Let's start with the surface our binder covers. The target is a HicB-like antitoxin domain-containing protein from Cyanophyceae, and the site runs along a helix bearing acidic, hydrophobic and aromatic side chains, with a strand and loops beside it. The binder is a 120-residue nanobody, and numbering is sequential along each chain.

Here is the target: MKYSILIQWSEEDQVYVASLPEWGKYARTHGETYEEALENAQEVLEDLVYAYQQTQKPLPQPQTLQLA

And here is the starting nanobody: QVKLQQSGGGLVQPGGSLRLSCAASESIFKFSLYGWYRQAPGNQRELVATIISSGLTVYADSVKGRFTISRDNAKNTVYLQMNNLEPGDTAVYYCNLRLHIGKGDVEDYWGQGTQVTVSS

Co-folded model of the target and the binder:
Amino acid sequence: MKYSILIQWSEEDQVYVASLPEWGKYARTHGETYEEALENAQEVLEDLVYAYQQTQKPLPQPQTLQLA
Amino acid sequence: QVKLQQSGGGLVQPGGSLRLSCAASESIFKFSLYGWYRQAPGNQRELVATIISSGLTVYADSVKGRFTISRDNAKNTVYLQMNNLEPGDTAVYYCNLRLHIGKGDVEDYWGQGTQVTVSS
């Protein structure tokens, strides 16, 4: 998979929040460590891909790094 | 071993509504995906509605706007509210709970199925 995962600390919730930008602003999970947040995000990605495929929806285009 | 008990199906006229329930024998909090599939005679089983652990929902285009999936963790139950039913919604509906067990592996648990029939 080539989808992005962004992990940011949330002062409000006191956890690391992992966002999945190709899947919309509400596609996110969290963890108490970087590792937990990443693992949870990978599981959410697997489930999103599965659900899109099972409902015959096109997968969003990965937003890969483009440098000048 | 989780057991899933379905209820709420039946016969309804076009334009009508039904609510399907899927009650689990233990807490559903640990599952990553909560879904409803359907299968009509002669067709393959298709996913119609799902909630993933992040709270996102995904619906098949054929049911979007008419069906709503929800869950109640206190009652260990997943629901499918089906509104404005059409004859094409006639099928056996199955609930599914999915558990990640590590290294990309999953376990799926299925309800027994419930018949929904939409007929004038």

All the structures and outcomes you'll hear about are computed, not measured. We compare each mutant with the best design so far, which I'll call the template. Every swap is in the binder.

## Mutant 1: H100N

After H100N, the predicted affinity for the target is lower. This CDR3 histidine lies against the target's E43, E46 and D47, hydrogen-bonding to D47, whereas asparagine only grazes E43. The binder's S32 also loses its bond to D47. The ring probably fits this acidic patch better than a small amide does.

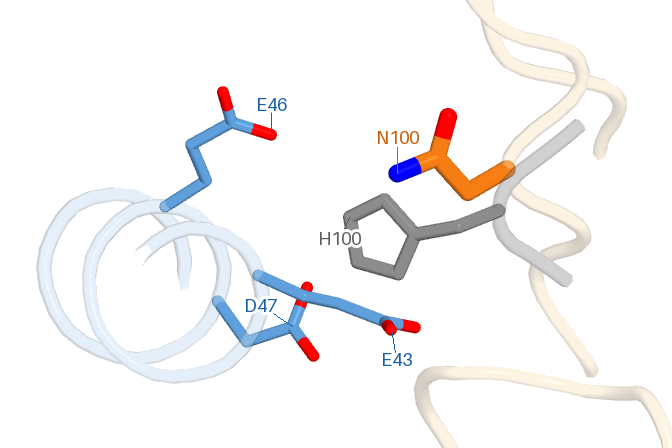
H100N beside target E43, E46 and D47, with the old side chain gray, the new one orange and target residues blue. Each close-up shows one of several predicted models, with close polar atoms joined by dashes; the discussion ignores those that don't recur across predictions.

## Mutant 2: L33E/Y59L/R98H/H100D

According to the structural model, L33E/Y59L/R98H/H100D sharply decreases binding, and no reliable pose emerges. In the template, the binder's L33 and H100 both touch target D47, so acids there could be repelled. With four swaps together, we can't assign blame.

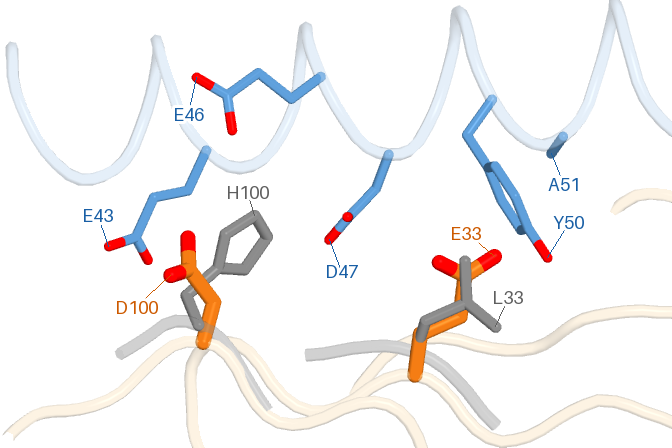
H100D and L33E, laid onto the template's pose, with target E43, E46, D47, Y50 and A51.

## Mutant 3: L56D

Our calculations indicate that L56D strongly disfavors complex formation. This CDR2 leucine nestles against the target's Y26, A27 and L48, and with aspartate the binder can't be placed with confidence. Burying a charge among those hydrophobic groups is probably too costly.

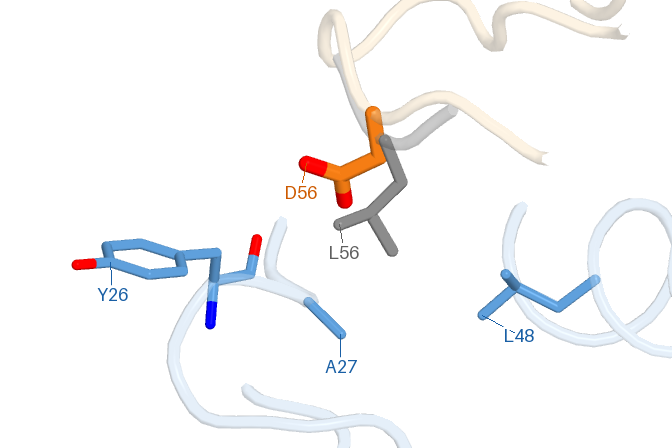
L56D, laid onto the template's pose, with target Y26, A27 and L48.

## Mutant 4: S54V/Y59S/R98Y/G104I

Following S54V/Y59S/R98Y/G104I, predicted affinity falls far below the template's. The original binder residues meet the target's V44, K57, Y50 and, faintly, E46, respectively. The mutant's pose is too uncertain to tell us which change matters.

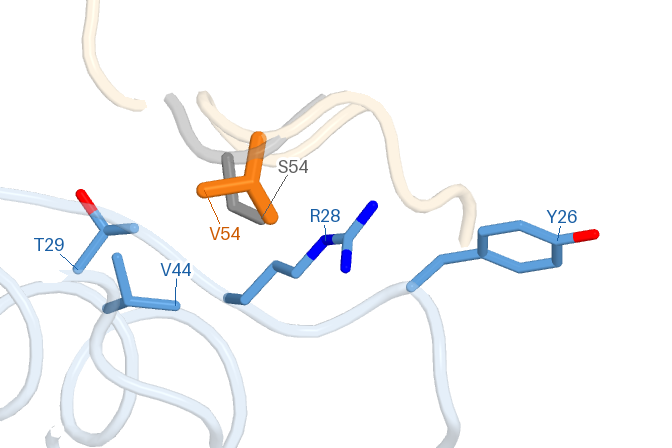
S54V with target Y26, R28, T29 and V44.

## Mutant 5: L33I

When L33I is introduced, the modelled complex is much weaker. In CDR1, leucine rests on both D47 and Y50 of the target, while isoleucine keeps only D47. The binder's S32, V58 and H100 lose contacts too. The two side chains are isomers, so shape is the likely issue: isoleucine branches right beside the backbone.

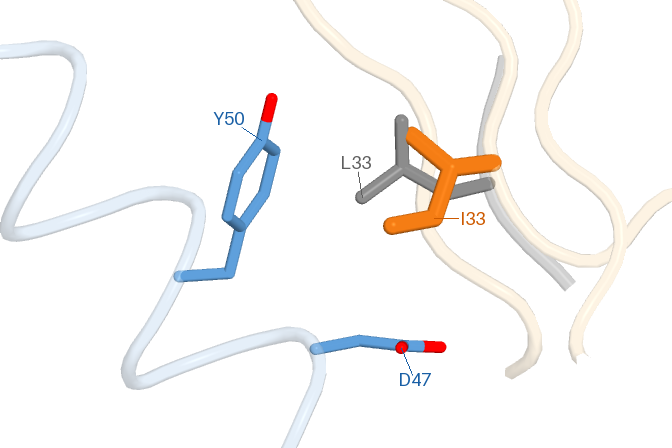
L33I with target D47 and Y50.

## Mutant 6: R98L

After R98L, the predicted affinity is far lower, with no dependable pose. This CDR3 arginine lies against the target's Y50. Arginine's long reach and flat, charged tip suit an aromatic ring near acidic residues, and leucine presumably can't stand in for them.

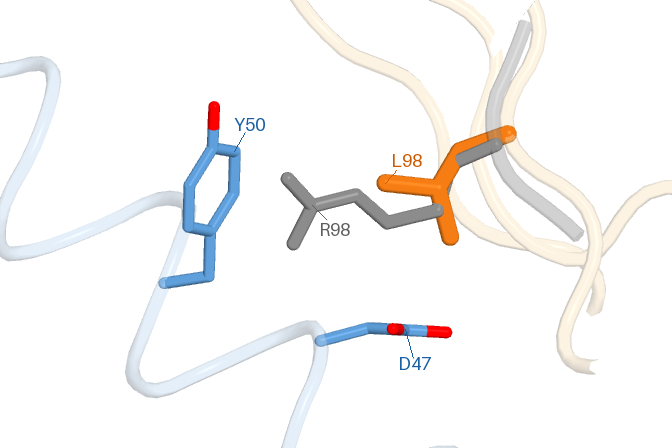
R98L with target D47 and Y50.

## Mutant 7: L33R

The model has L33R greatly decreasing binding. You might expect arginine to pair with the target's D47, but the mutant finds no convincing pose. Leucine's place against target D47 and Y50 may be too confined for a large, charged group.

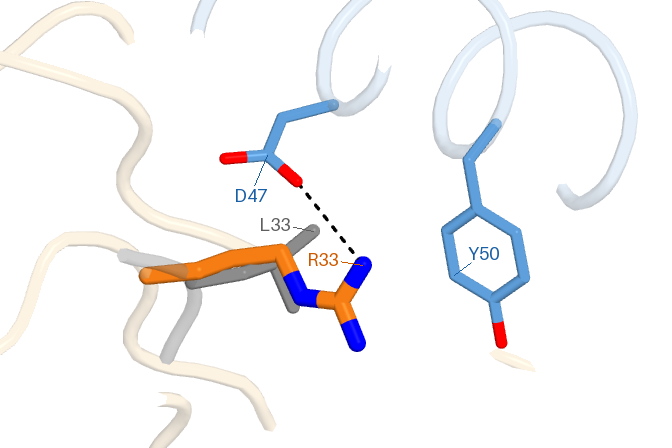
L33R with target D47 and Y50.

## Mutant 8: L33N/V58Y/Y59S/R98W

By our calculations, L33N/V58Y/Y59S/R98W heavily disfavors the complex, leaving its arrangement unresolved. The binder's V58 normally sits among target A51, Y52, T55 and K57, where tyrosine could be crowded. But positions 33 and 98 have each proved sensitive alone, so there are several suspects.

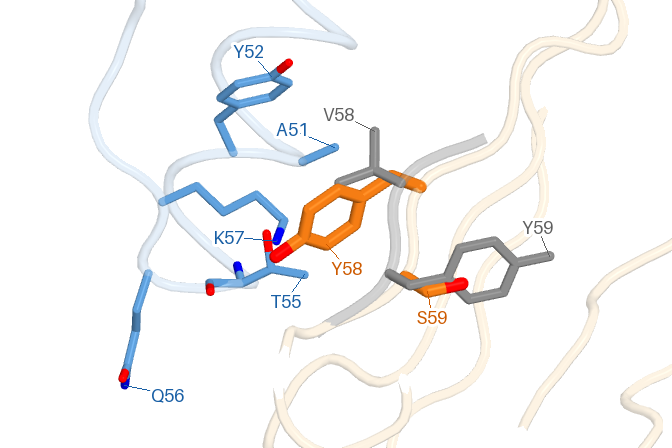
V58Y and Y59S, laid onto the template's pose, with target A51, Y52, T55, Q56 and K57.

## Mutant 9: S32L

Relative to the template, predicted affinity drops steeply following S32L. This CDR1 serine hydrogen-bonds to the target's D47, whereas leucine leans on E43. A bulky, greasy group may suit this acidic spot poorly. The lost bond is probably not the whole explanation, since H100N loses it too and suffers less.

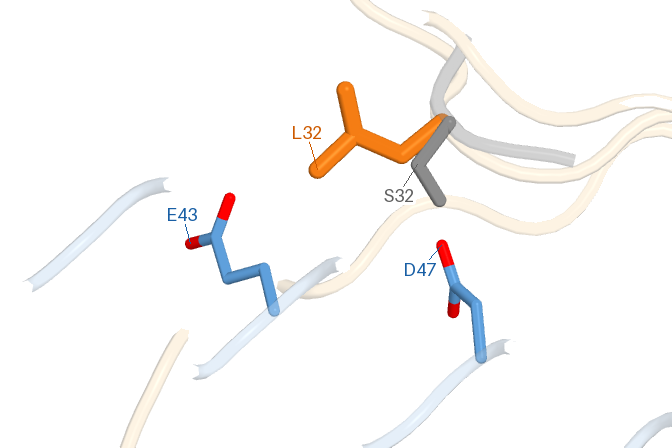
S32L with target E43 and D47.

## Mutant 10: T50D

With T50D introduced, the computed complex is far weaker and has no trustworthy pose. This CDR2 threonine only brushes the target's A51, so lost contacts explain little. Aspartate may bring a charge to a place that water can't easily reach.

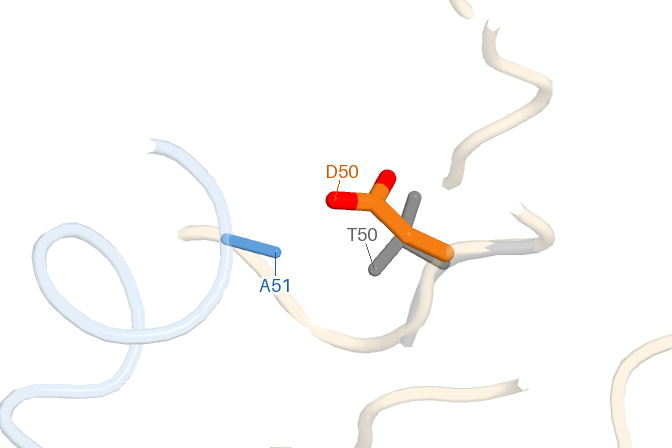
T50D with target A51.

## Mutant 11: L33M/S53G/S54E/G55S

After L33M/S53G/S54E/G55S, the predicted affinity is about the same, so we keep the template. Methionine holds on to target D47 and Y50 and adds A51. In CDR2, glutamate leaves target V44 and just reaches H30, while positions 53 and 55 make no lasting contact. Binder V58 slips off target T55. Gains and losses may be cancelling.

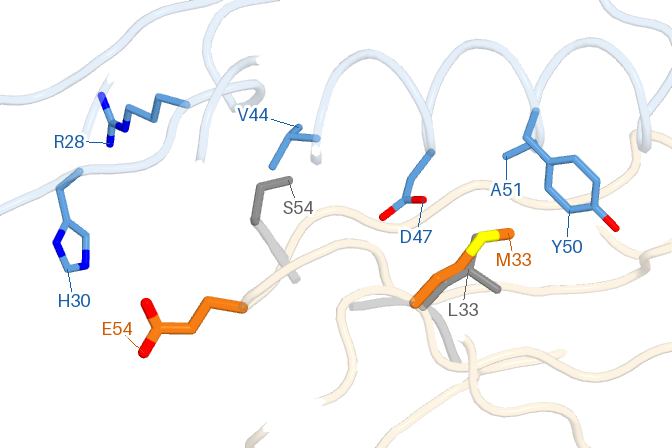
L33M and S54E with target R28, H30, V44, D47, Y50 and A51.

## Mutant 12: I52M/S53P/V58L/R98I

According to the model, I52M/S53P/V58L/R98I severely decreases binding, and no pose is credible. The binder's I52 normally fits against target D47 and L48. Here that residue and V58 are reshaped, proline constrains CDR2, and the arginine facing target Y50 is gone. We can't separate these effects.

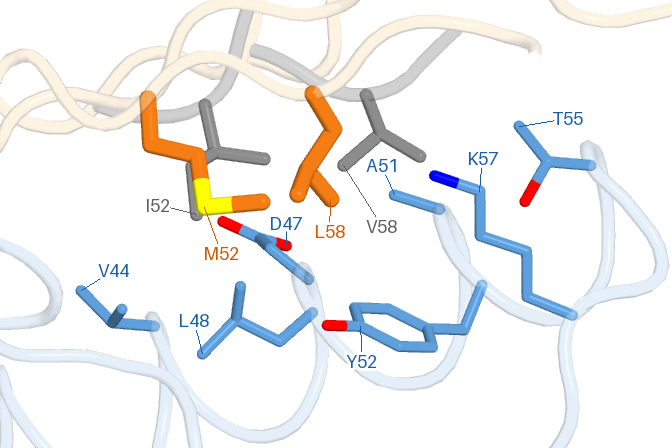
V58L and I52M with target V44, D47, L48, A51, Y52, T55 and K57.

## Mutant 13: L56V

Our calculations indicate that L56V is roughly neutral toward complex formation, and the template stays. Valine keeps the target's A27 and L48 but gives up Y26, and binder S54 loses its contact with target V44. Set beside L56D, this suggests that hydrophobic character matters more here than exact length.

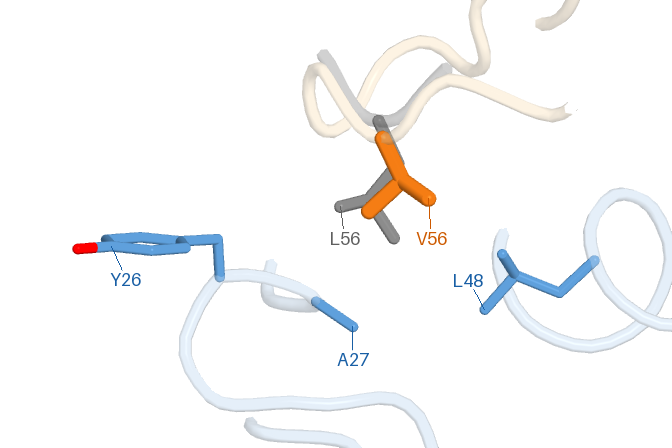
L56V with target Y26, A27 and L48.

## Mutant 14: F31N/L33M/Y34W/S54D

Following F31N/L33M/Y34W/S54D, predicted affinity rises above the template's. In CDR1, F31 has no steady partner, but asparagine hydrogen-bonds to the target's N40 and E43, as an amide readily can. Methionine again adds target A51. Position 34 has no stable target contact before or after, and D54 trades target V44 for a faint touch on H30.

The binder's H100 gains a bond to the target's E43 backbone, while S32 and Y37 lose their hydrogen bonds and V58 leaves target T55. No single swap can take the credit, and all four go forward as our new template.

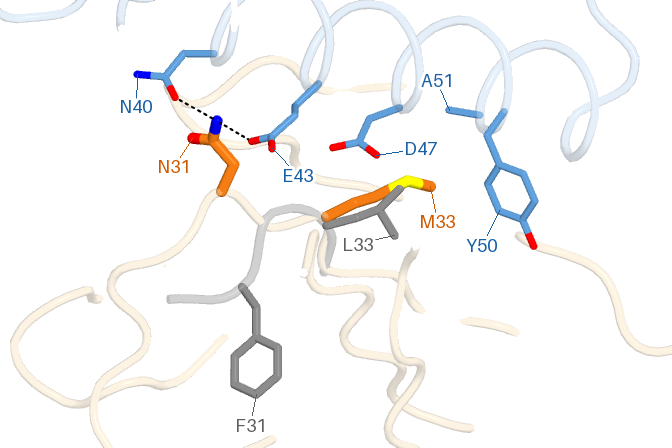
L33M and F31N with target N40, E43, D47, Y50 and A51.

## Mutant 15: M33H/D54Q/L56V/R98W

When M33H/D54Q/L56V/R98W is introduced, the modelled complex is much weaker. Yet H33 and W98 both hydrogen-bond to target D47, and Q54 bonds to target T29, N40 and E43. On the other side, position 33 loses target Y50 and A51, V56 trades target L48 for V44, and the arginine is gone. The contacts don't settle the cause, but extra hydrogen bonds evidently guarantee nothing.

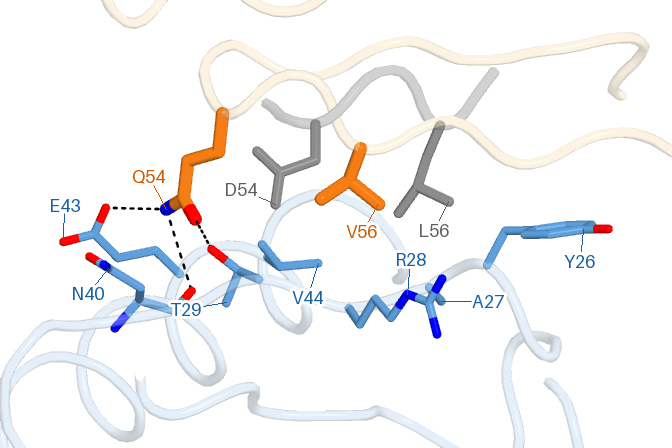
L56V and D54Q with target Y26, A27, R28, T29, N40, E43 and V44.

## Mutant 16: H100F

After H100F, the predicted affinity is far lower, and the pose becomes unreliable. The template's histidine hydrogen-bonds to the target's D47 and E43 backbone, which phenylalanine cannot do. Together with H100N, this suggests the site needs both a ring and polar atoms.

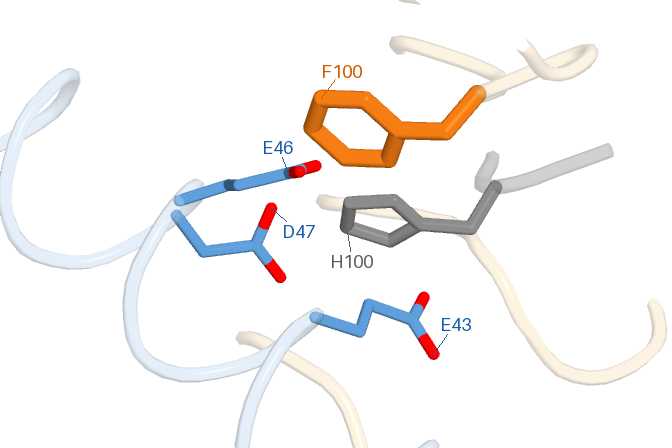
H100F with target E43, E46 and D47.

## Mutant 17: S53G

According to the structural model, S53G increases binding, and we carry it forward. Serine skims the target's V44, and glycine just brushes V44 and R28. The larger change is next door, where binder D54 now rests against target R28 and forms a backbone-to-backbone hydrogen bond with it. Binder L47 also gains target A51, though H100 loses its bond to the E43 backbone.

Glycine's flexibility probably lets CDR2 settle against the target's strand. The same swap appears in the neutral mutant 11, so its benefit may depend on the surrounding sequence.

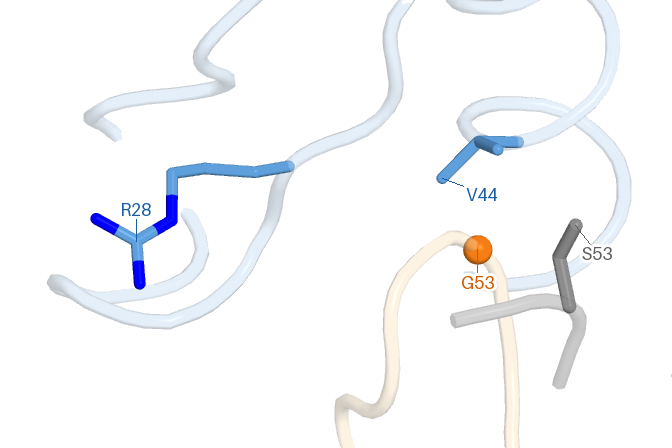
S53G with target R28 and V44.

## The design and its target

That brings us to the best design overall, carrying F31N/L33M/Y34W/S53G/S54D. It has a confidently modelled interface and is predicted to bind far better than the starting nanobody.

Its sequence is: QVKLQQSGGGLVQPGGSLRLSCAASESIFKNSMWGWYRQAPGNQRELVATIIGDGLTVYADSVKGRFTISRDNAKNTVYLQMNNLEPGDTAVYYCNLRLHIGKGDVEDYWGQGTQVTVSS

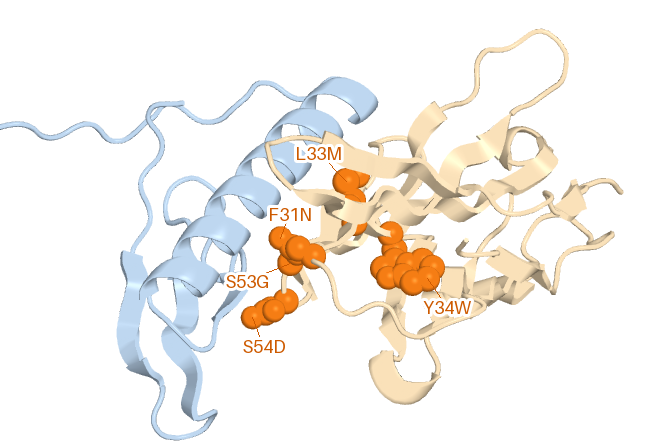
The whole final complex, with the target pale blue, the binder pale orange and the side chains that differ from the start as orange spheres.

So what does this target want? Along its helix, the predictions favor leucine or methionine at binder position 33 against target D47 and Y50, arginine at 98 against Y50, and histidine at 100 against E43 and D47. They also support asparagine at 31, bonding to target N40 and E43, though it is never tested alone.

In CDR2, they favor a hydrophobic residue at 56, either leucine or valine, and glycine at 53 beside D54, which meets the target's R28 to H30. The best design keeps hydrophobic packing from binder L47, I52 and V58, while binder Y59's backbone and a salt bridge from D61 hold the target's K57.

Finally, the predictions argue against aspartate at binder positions 50 and 56, leucine at 32, isoleucine or arginine at 33, and replacing R98 or H100. They favor preserving that central fit while adjusting the loops around it.